# An antibody interface on a STAS/SEC14 domain, mutation by mutation

The target is a STAS/SEC14 domain-containing protein from Verrucomicrobiaceae, possibly just one domain of it. The site spans a largely hydrophobic helical stretch and neighbouring loops, with charged residues in both.

Target sequence: MSATLLDAADGIVTITINGRLSPEDLAAAHASAGAYLREWAGGSLLIHGEHFQGWTREGDWADLAFQTANDDLIRKMAIVGDTRWQDLVVIFTAKRMRPFPIEYFPIGQTDEALAWLKS

The binder is an antibody Fv, which starts as: VH: EVQLVQSGAEVKKPGDSLKISCKGSGYTSLFDLIGWVRQKPGKGLEWMGIISINFGIKRYSPSSLGQVSISVDKSISTAYLQWSSLKASDTAMYYCARFVLDEESPRPKIAFVYWGQGTLVTVSS VL: QSVLTQPPSVSAAPGQKVTISCSGSNSNFGSGRFSWYQQLPETAPKLLIYENSNRPSGIPDRFSGSKSGTSATLGITGLQTGDEADYYCGTFDIVEWTAVFGTGTKVTVL

Predicted complex (target, then binder):
């Protein structure tokens, strides 16, 4: 699976992205994260994208309304990944149009990402 | 080969509505962004707005916000620019341009790479 | 109000070099990523340079770009009569999804 929920603790849901991300796997991971965010009445996201290799060309990317379904419950999102993907990720997440901050951290800066999420 | 084919020239009167189109063909990316660019007679290029074909998220320039509507029909790979009531000052050449973000490249092309042929809109009483 | 300022015109004889400046402010250029477009008479614009200095396939190396701070420069060496056109710089802010074009420069081959 290209996206999996790795952990949910201390107000942080951790998702790992491996290989080419599919819309089906993203939707499933988002639904799993949403369950914890609703249970906690809010929380933060840590996205491990160290092994991310882009998006699949197949699959239905046309309706991504699920991505914003839990926006009112998200406090912060940190993404850790290769800097070569940062520009595309900024566009894909629609960073400026979201009601919570999204920050991108290079590989090796997971501790900085966690500190930022807790601040 | 990526091509952008725009609808034909229009001669209109002030107060008329108008919807012009930009149809894409060839390979398309998940991150296809279609921009609209206006060029009034004897003037330079003016960006009007941009839309994601796949996400439906869009932005307008300050001068275009509330003046035009940008939309897409993903099923036919077509972007639209629409006026509810044209003014004489809307007389211009209108280009669509594809902003390509190549997800297979570590250095994406942050630019308007492909351009339509233009749609001349003439608004006169 | 975003403005990218270019000289209105430049001219030179065939075989010579011309340069075109494009300047703005830091508030217009978070990333500082410049592109350059050629518009031949009565045609659509064509991309010459992206990401300050990169040429797309099919653009000859006599077209070059560079950037310093909030200023960009397009160079054309070995000027040819077919280079007579209007040239525009441009920027795109990937966070705000906003673009700005320069005021344009007419190149005349003498």
């Amino acid at each position: 699976m290209s996206a999996t929920l790795l952990d949910a603790a201390d107000g942080i849901v951790t998702i790992t992205i491996n290989g080419r991300l599919s819309p089906e796997d993203l939707a499933a991971a988002h639904a799993s994260a949403g369950a914890y965010l609703r249970e906690w009445a809010g929380g933060s996201l840590l996205i491990h994208g160290e092994h991310f290799q882009g998006w699949t060309r197949e699959g239905d990317w046309a309706d991504l309304a699920f991505q914003t379904a839990n926006d009112d419950l998200i406090r912060k999102m940190a993404i850790v990944g290769d800097t070569r993907w940062q520009d595309l990720v900024v566009i894909f997440t629609a960073k400026r149009m979201r009601p919570f901050p999204i920050e991108y951290f290079p590989i090796g800066q997971t501790d900085e990402a966690l500190a930022w999420l807790k601040s | 080969e990526v091509q952008l084919v725009q609808s034909g020239a229009e001669v209109k009167k002030p107060g008329d509505s108008l919807k012009i189109s930009c149809k894409g063909s060839g390979y398309t990316s998940l991150f296809d962004l279609i921009g609209w660019v206006r060029q009034k007679p004897g003037k330079g290029l003016e960006w009007m707005g941009i839309i994601s074909i796949n996400f439906g998220i869009k932005r307008y320039s300050p001068s275009s916000l509330g003046q035009v509507s940008i939309s897409v029909d993903k099923s036919i790979s077509t972007a639209y620019l629409q006026w509810s009531s044209l003014k004489a000052s809307d007389t211009a050449m209108y280009y669509c341009a594809r902003f390509v973000l190549d997800e297979e490249s570590p250095r994406p092309k942050i630019a308007f790479v492909y351009w339509g042929q233009g749609t001349l809109v003439t608004v006169s009483s | 109000q975003s403005v990218l300022t270019q000289p209105p015109s430049v001219s030179a004889a065939p075989g010579q070099k011309v340069t075109i400046s494009c300047s703005g402010s830091n508030s217009n250029f978070g990333s500082g990523r410049f592109s350059w477009y050629q518009q031949l008479p009565e045609t659509a614009p064509k991309l010459l340079i992206y990401e300050n200095s990169n040429r797309p396939s099919g653009i000859p190396d006599r077209f070059s770009g560079s950037k310093s701070g909030t200023s960009a420069t397009l160079g054309i060496t070995g000027l040819q009569t077919g280079d007579e056109a209007d040239y525009y710089c441009g920027t795109f802010d990937i966070v705000e999804w906003t673009a700005v074009f320069g005021t344009g420069t007419k190149v005349t081959v003498l």

All structures and effects described here come from computation, and none has been measured in an experiment. Binder residues are labelled heavy or light, and numbering runs sequentially along each chain, not by an antibody scheme.

## The CDR3 loops and the helical stretch

Q: Heavy I110 only grazes target D87, while light W97 rests against target I91 and M97. What happens with heavy I110->Y and light W97->F together?

A: The variant is predicted to bind more tightly, and both mutations carry forward. Heavy Y110 lies against target D87 and hydrogen-bonds to it, while light F97 keeps both hydrophobic partners. The new hydrogen bond is a plausible contributor, but the two mutations' effects cannot be separated.

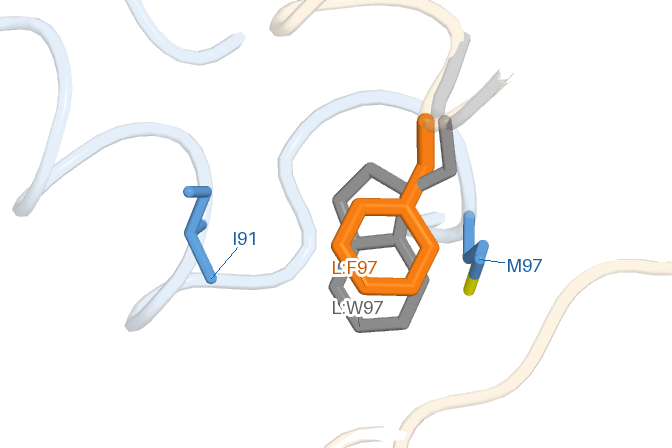
Light W97->F beside target I91 and M97, with the old side chain in gray, the new one in orange and target residues in blue. In every panel, a dashed line is a polar contact in that particular model; the description keeps to bonds found in a majority of the models.

Q: Heavy P108 makes no lasting contact with the target. What does P108->R do?

A: Predicted binding becomes much tighter, making this the best design so far. The arginine hydrogen-bonds to the backbone of target R84 and lies against L88, although heavy L101 loses its contacts with target L88 and I91. A long side chain with a polar tip probably suits a spot offering both hydrophobic surface and a backbone partner.

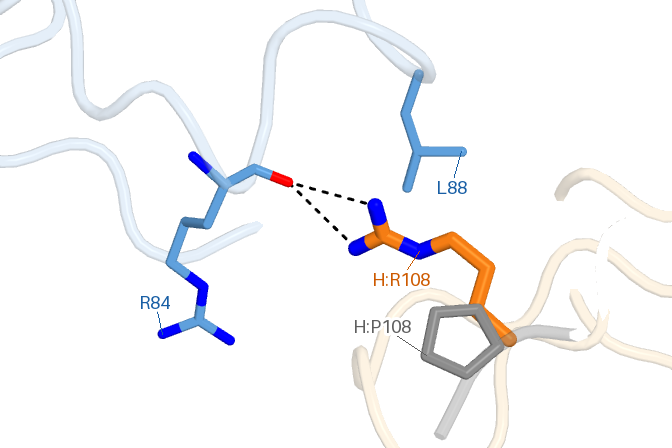
Heavy P108->R with target R84 and L88.

Q: Heavy S105 brushes target R84, and light R33 forms a salt bridge with target D87. How do heavy S105->Y and light R33->Y fare?

A: Predicted binding is about the same, so neither is kept. Heavy Y105 still only brushes target R84, and light Y33 finds no stable partner. The lost salt bridge may be dispensable, unless the two mutations offset each other.

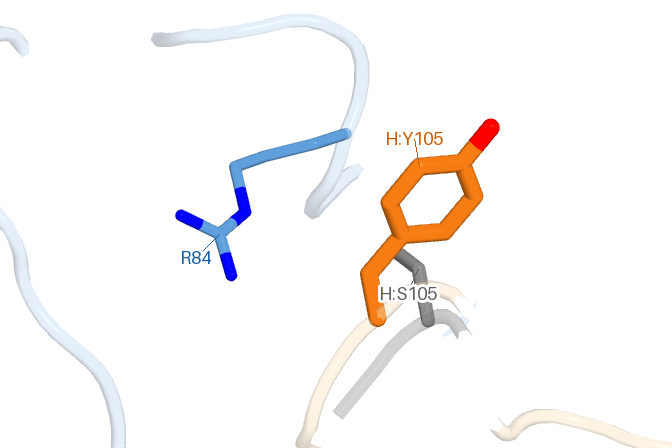
Heavy S105->Y with target R84.

## The heavy chain across loop and helix

Q: Heavy F31, in CDR-H1, sits among target W55, L88, I91 and F92. What follows from F31->H?

A: This variant is predicted to bind more tightly and becomes the best design so far. Histidine retains only target W55 and L88, while heavy I57 gains contact with target F92 and heavy E103 trades target L88 for W85. The smaller ring may let neighbouring loops settle, though the contacts give no clear explanation.

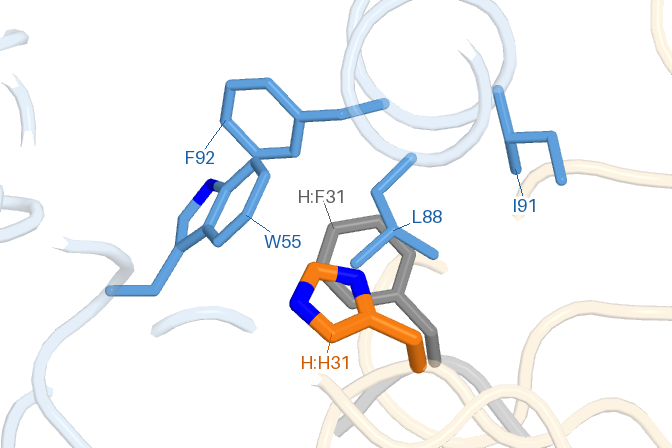
Heavy F31->H with target W55, L88, I91 and F92.

Q: Heavy T28 hydrogen-bonds to target R57 through its own backbone. What is the effect of T28->D?

A: The antibody is predicted to bind more weakly, so threonine stays. Aspartate keeps the hydrogen bond and adds a salt bridge to target R57. Elsewhere, heavy L30 loses target W61, heavy R59 loses target M97, and heavy E103 loses its hydrogen bond to the target W55 backbone. Those losses may outweigh the new charge pair.

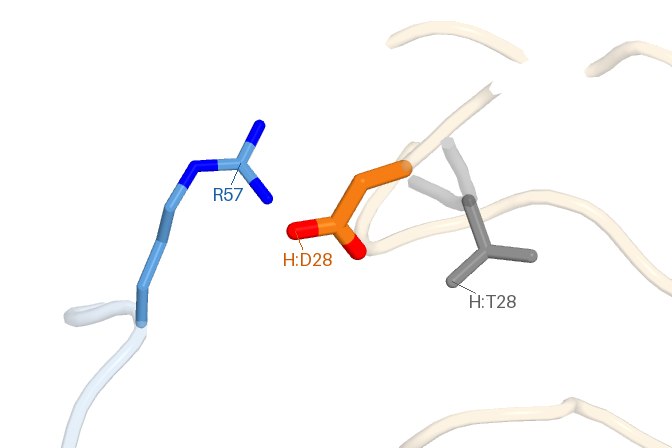
Heavy T28->D with target R57.

Q: Heavy F55, in CDR-H2, nestles against target W61, L64 and F92. What about F55->R?

A: Much weaker binding is predicted, and the mutation is dropped. Arginine still touches target W61 and F92 and hydrogen-bonds to their backbones, but loses L64. Those bonds probably cannot repay the cost of placing a charge in a hydrophobic patch.

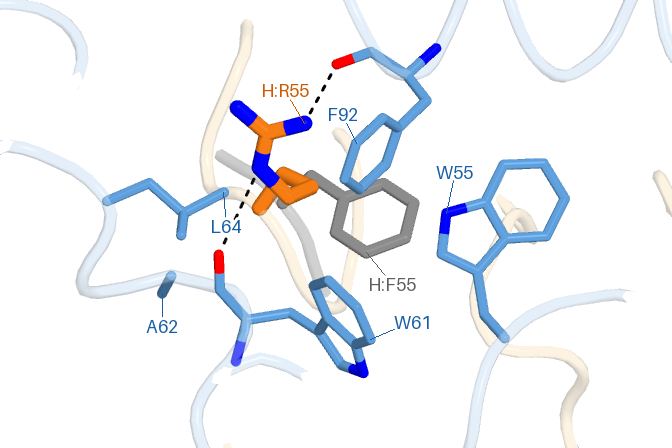
Heavy F55->R with target W55, W61, A62, L64 and F92.

Q: Heavy R108 hydrogen-bonds to the target R84 backbone and leans on L88. What does R108->Y change?

A: The variant is predicted to bind much more weakly, so arginine remains. Tyrosine preserves the contact with target L88 but not the hydrogen bond, and heavy I57 and R59 both lose target M97. Taken with the proline result, this suggests that arginine's reach and hydrogen bonding matter more than bulk.

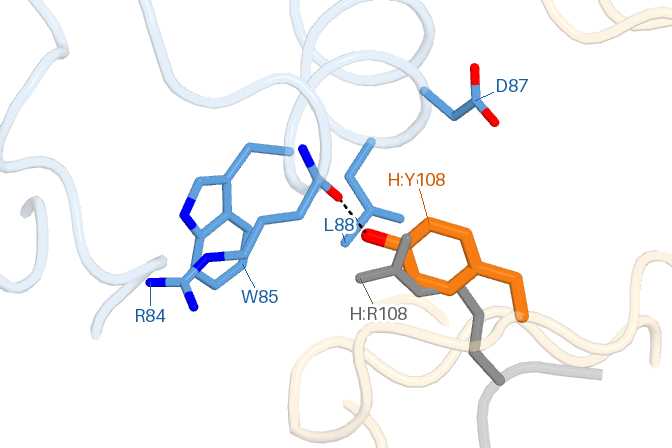
Heavy R108->Y with target R84, W85, D87 and L88.

Q: Heavy S29 skims target R57, and heavy N54 lightly touches target W61 and A62. What comes of heavy S29->Q with N54->L?

A: Together they are predicted to weaken binding greatly, and neither carries forward. Heavy Q29 has no steady partner. Heavy L54 meets target W55 and W61, the very residues that heavy L30 now loses. The new leucine may displace a useful neighbour, though either mutation could be responsible.

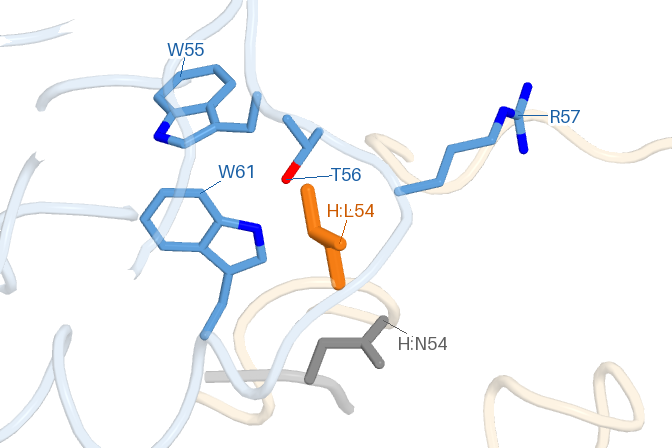
Heavy N54->L with target W55, T56, R57 and W61.

Q: Heavy H31 lies against target W55 and L88. How does H31->N compare?

A: It is predicted to bind much more weakly, so histidine stays. Asparagine keeps only target L88, and heavy L30 loses target W55 and W61. Both phenylalanine and histidine reach target W55, which suggests that a ring here helps organize the patch.

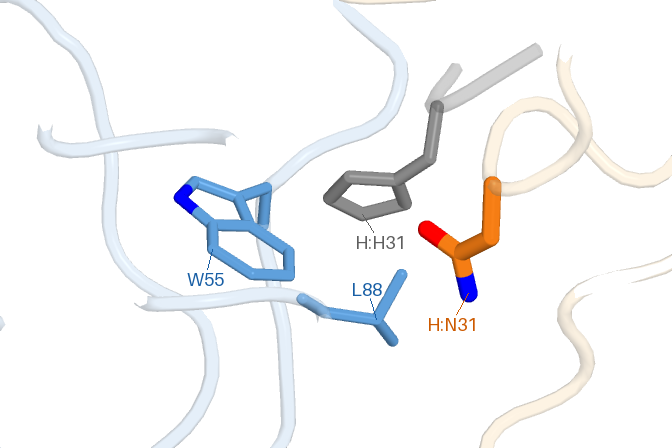
Heavy H31->N with target W55 and L88.

Q: Heavy F55 contacts target W61, L64 and F92, while heavy Y110 hydrogen-bonds to target D87. What if heavy F55->Y adds a hydroxyl and Y110->F removes one?

A: Predicted binding is much weaker, and both are discarded. The antibody adopts a different pose, with heavy Y55 against target V90, I91 and R96, and heavy F110 against target W61 and A62. Either a hydroxyl in the hydrophobic patch or the missing hydrogen bond could disfavor the earlier arrangement.

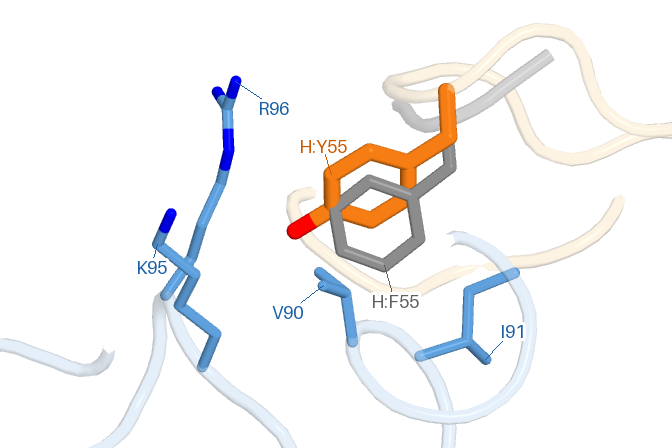
Heavy F55->Y with target V90, I91, K95 and R96, the old binder laid onto the new pose.

## CDR-L3, CDR-H1 and CDR-H2

Q: Light F97 touches target I91 and M97. What happens with F97->V?

A: Predicted binding is essentially unchanged, and phenylalanine is retained. Valine keeps target I91 but loses M97, while light V95 picks up target K95. A large ring seems unnecessary here.

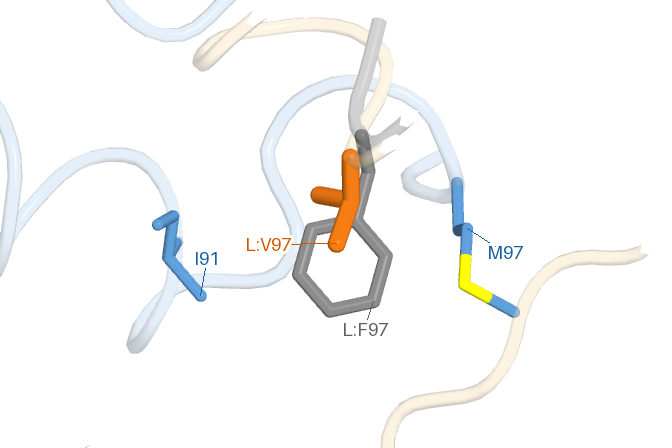
Light F97->V with target I91 and M97.

Q: Heavy T28 has its backbone hydrogen bond to target R57. What does T28->S do?

A: The variant is predicted to bind about as tightly and is not adopted. The hydrogen bond survives, as expected for an interaction that does not use threonine's methyl group.

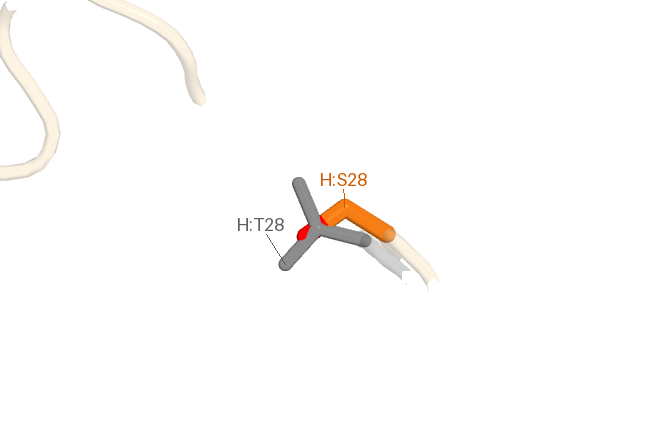
Heavy T28->S, with no target residue close enough to be drawn.

Q: Heavy F55 sits against target W61, L64 and F92. How does F55->W fare?

A: Weaker binding is predicted, so phenylalanine stays. The larger ring keeps target W61 and F92 and adds target W55, L88 and I91, but loses L64. Heavy L30 also loses target W61. Fit appears to matter more than how widely the side chain reaches.

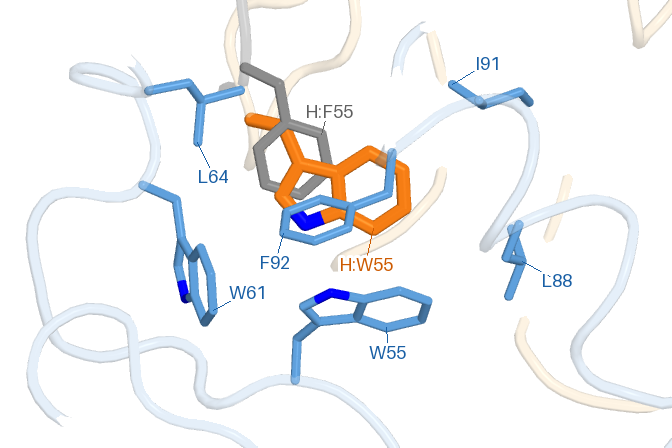
Heavy F55->W with target W55, W61, L64, L88, I91 and F92.

Q: Heavy L30 rests on target W55 and W61, and light V95 grazes target V90, K95 and R96. What results from heavy L30->I with light V95->R?

A: This variant is predicted to bind more weakly and is set aside. Heavy I30 keeps target W55 but trades W61 for R57, while light R95 puts a positive charge near target K95. Altered packing, charge repulsion or both could be the cause.

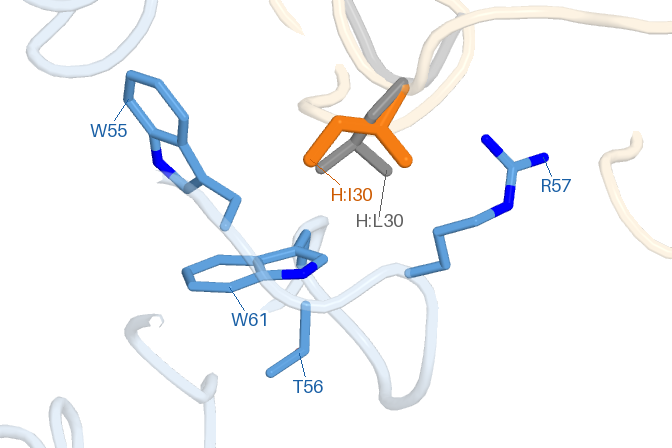
Heavy L30->I with target W55, T56, R57 and W61.

Q: Heavy T28 bonds through its backbone to target R57, and light F97 contacts target I91 and M97. What about heavy T28->V with light F97->S?

A: Predicted binding holds about level, and the best design so far stands. Heavy V28 keeps the backbone hydrogen bond, while light S97 scarcely reaches target I91. Both positions seem tolerant of small, uncharged replacements.

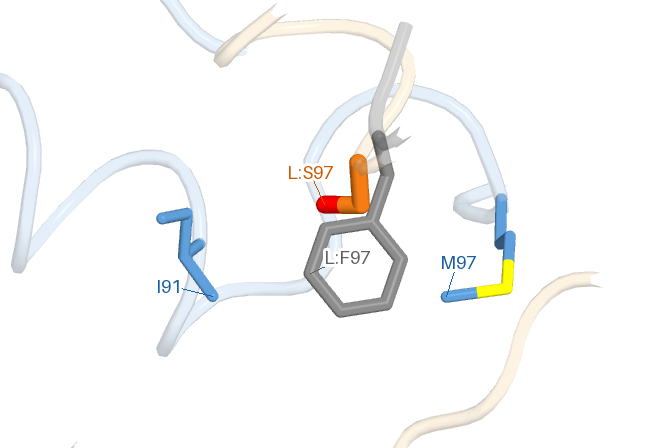
Light F97->S with target I91 and M97.

## The whole interface

The best design overall carries heavy F31->H, P108->R and I110->Y, plus light W97->F. It is predicted to bind much more tightly than the starting antibody, and its interface is modelled with confidence.

Final sequence: VH: EVQLVQSGAEVKKPGDSLKISCKGSGYTSLHDLIGWVRQKPGKGLEWMGIISINFGIKRYSPSSLGQVSISVDKSISTAYLQWSSLKASDTAMYYCARFVLDEESPRRKYAFVYWGQGTLVTVSS VL: QSVLTQPPSVSAAPGQKVTISCSGSNSNFGSGRFSWYQQLPETAPKLLIYENSNRPSGIPDRFSGSKSGTSATLGITGLQTGDEADYYCGTFDIVEFTAVFGTGTKVTVL

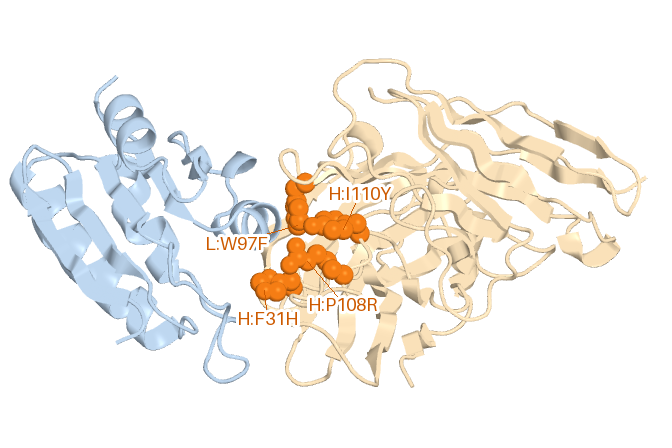
The final complex, with the target in pale blue, the binder in pale orange and side chains that differ from the start as orange spheres.

The predictions favor closely fitted side chains on the hydrophobic patch formed by target W55, W61, L64, L88 and F92: phenylalanine at heavy 55, histidine at heavy 31 and probably leucine at heavy 30. Along the helical stretch, they favor arginine at heavy 108 to reach the target R84 backbone and, less certainly, tyrosine at heavy 110 to hydrogen-bond with target D87. Salt bridges also link heavy E103, heavy E104 and light E96 to target R20, R84 and R96 respectively, though no variant tests them directly.

Light 97 appears permissive, as does heavy 28 with small, neutral residues. The predictions argue against charge or extra bulk at heavy 55, asparagine at heavy 31, tyrosine at heavy 108 and aspartate at heavy 28. Paired mutations also suggest caution with leucine at heavy 54 and with positive charge near target K95. On this surface, a new contact is worth judging alongside whatever its neighbours lose.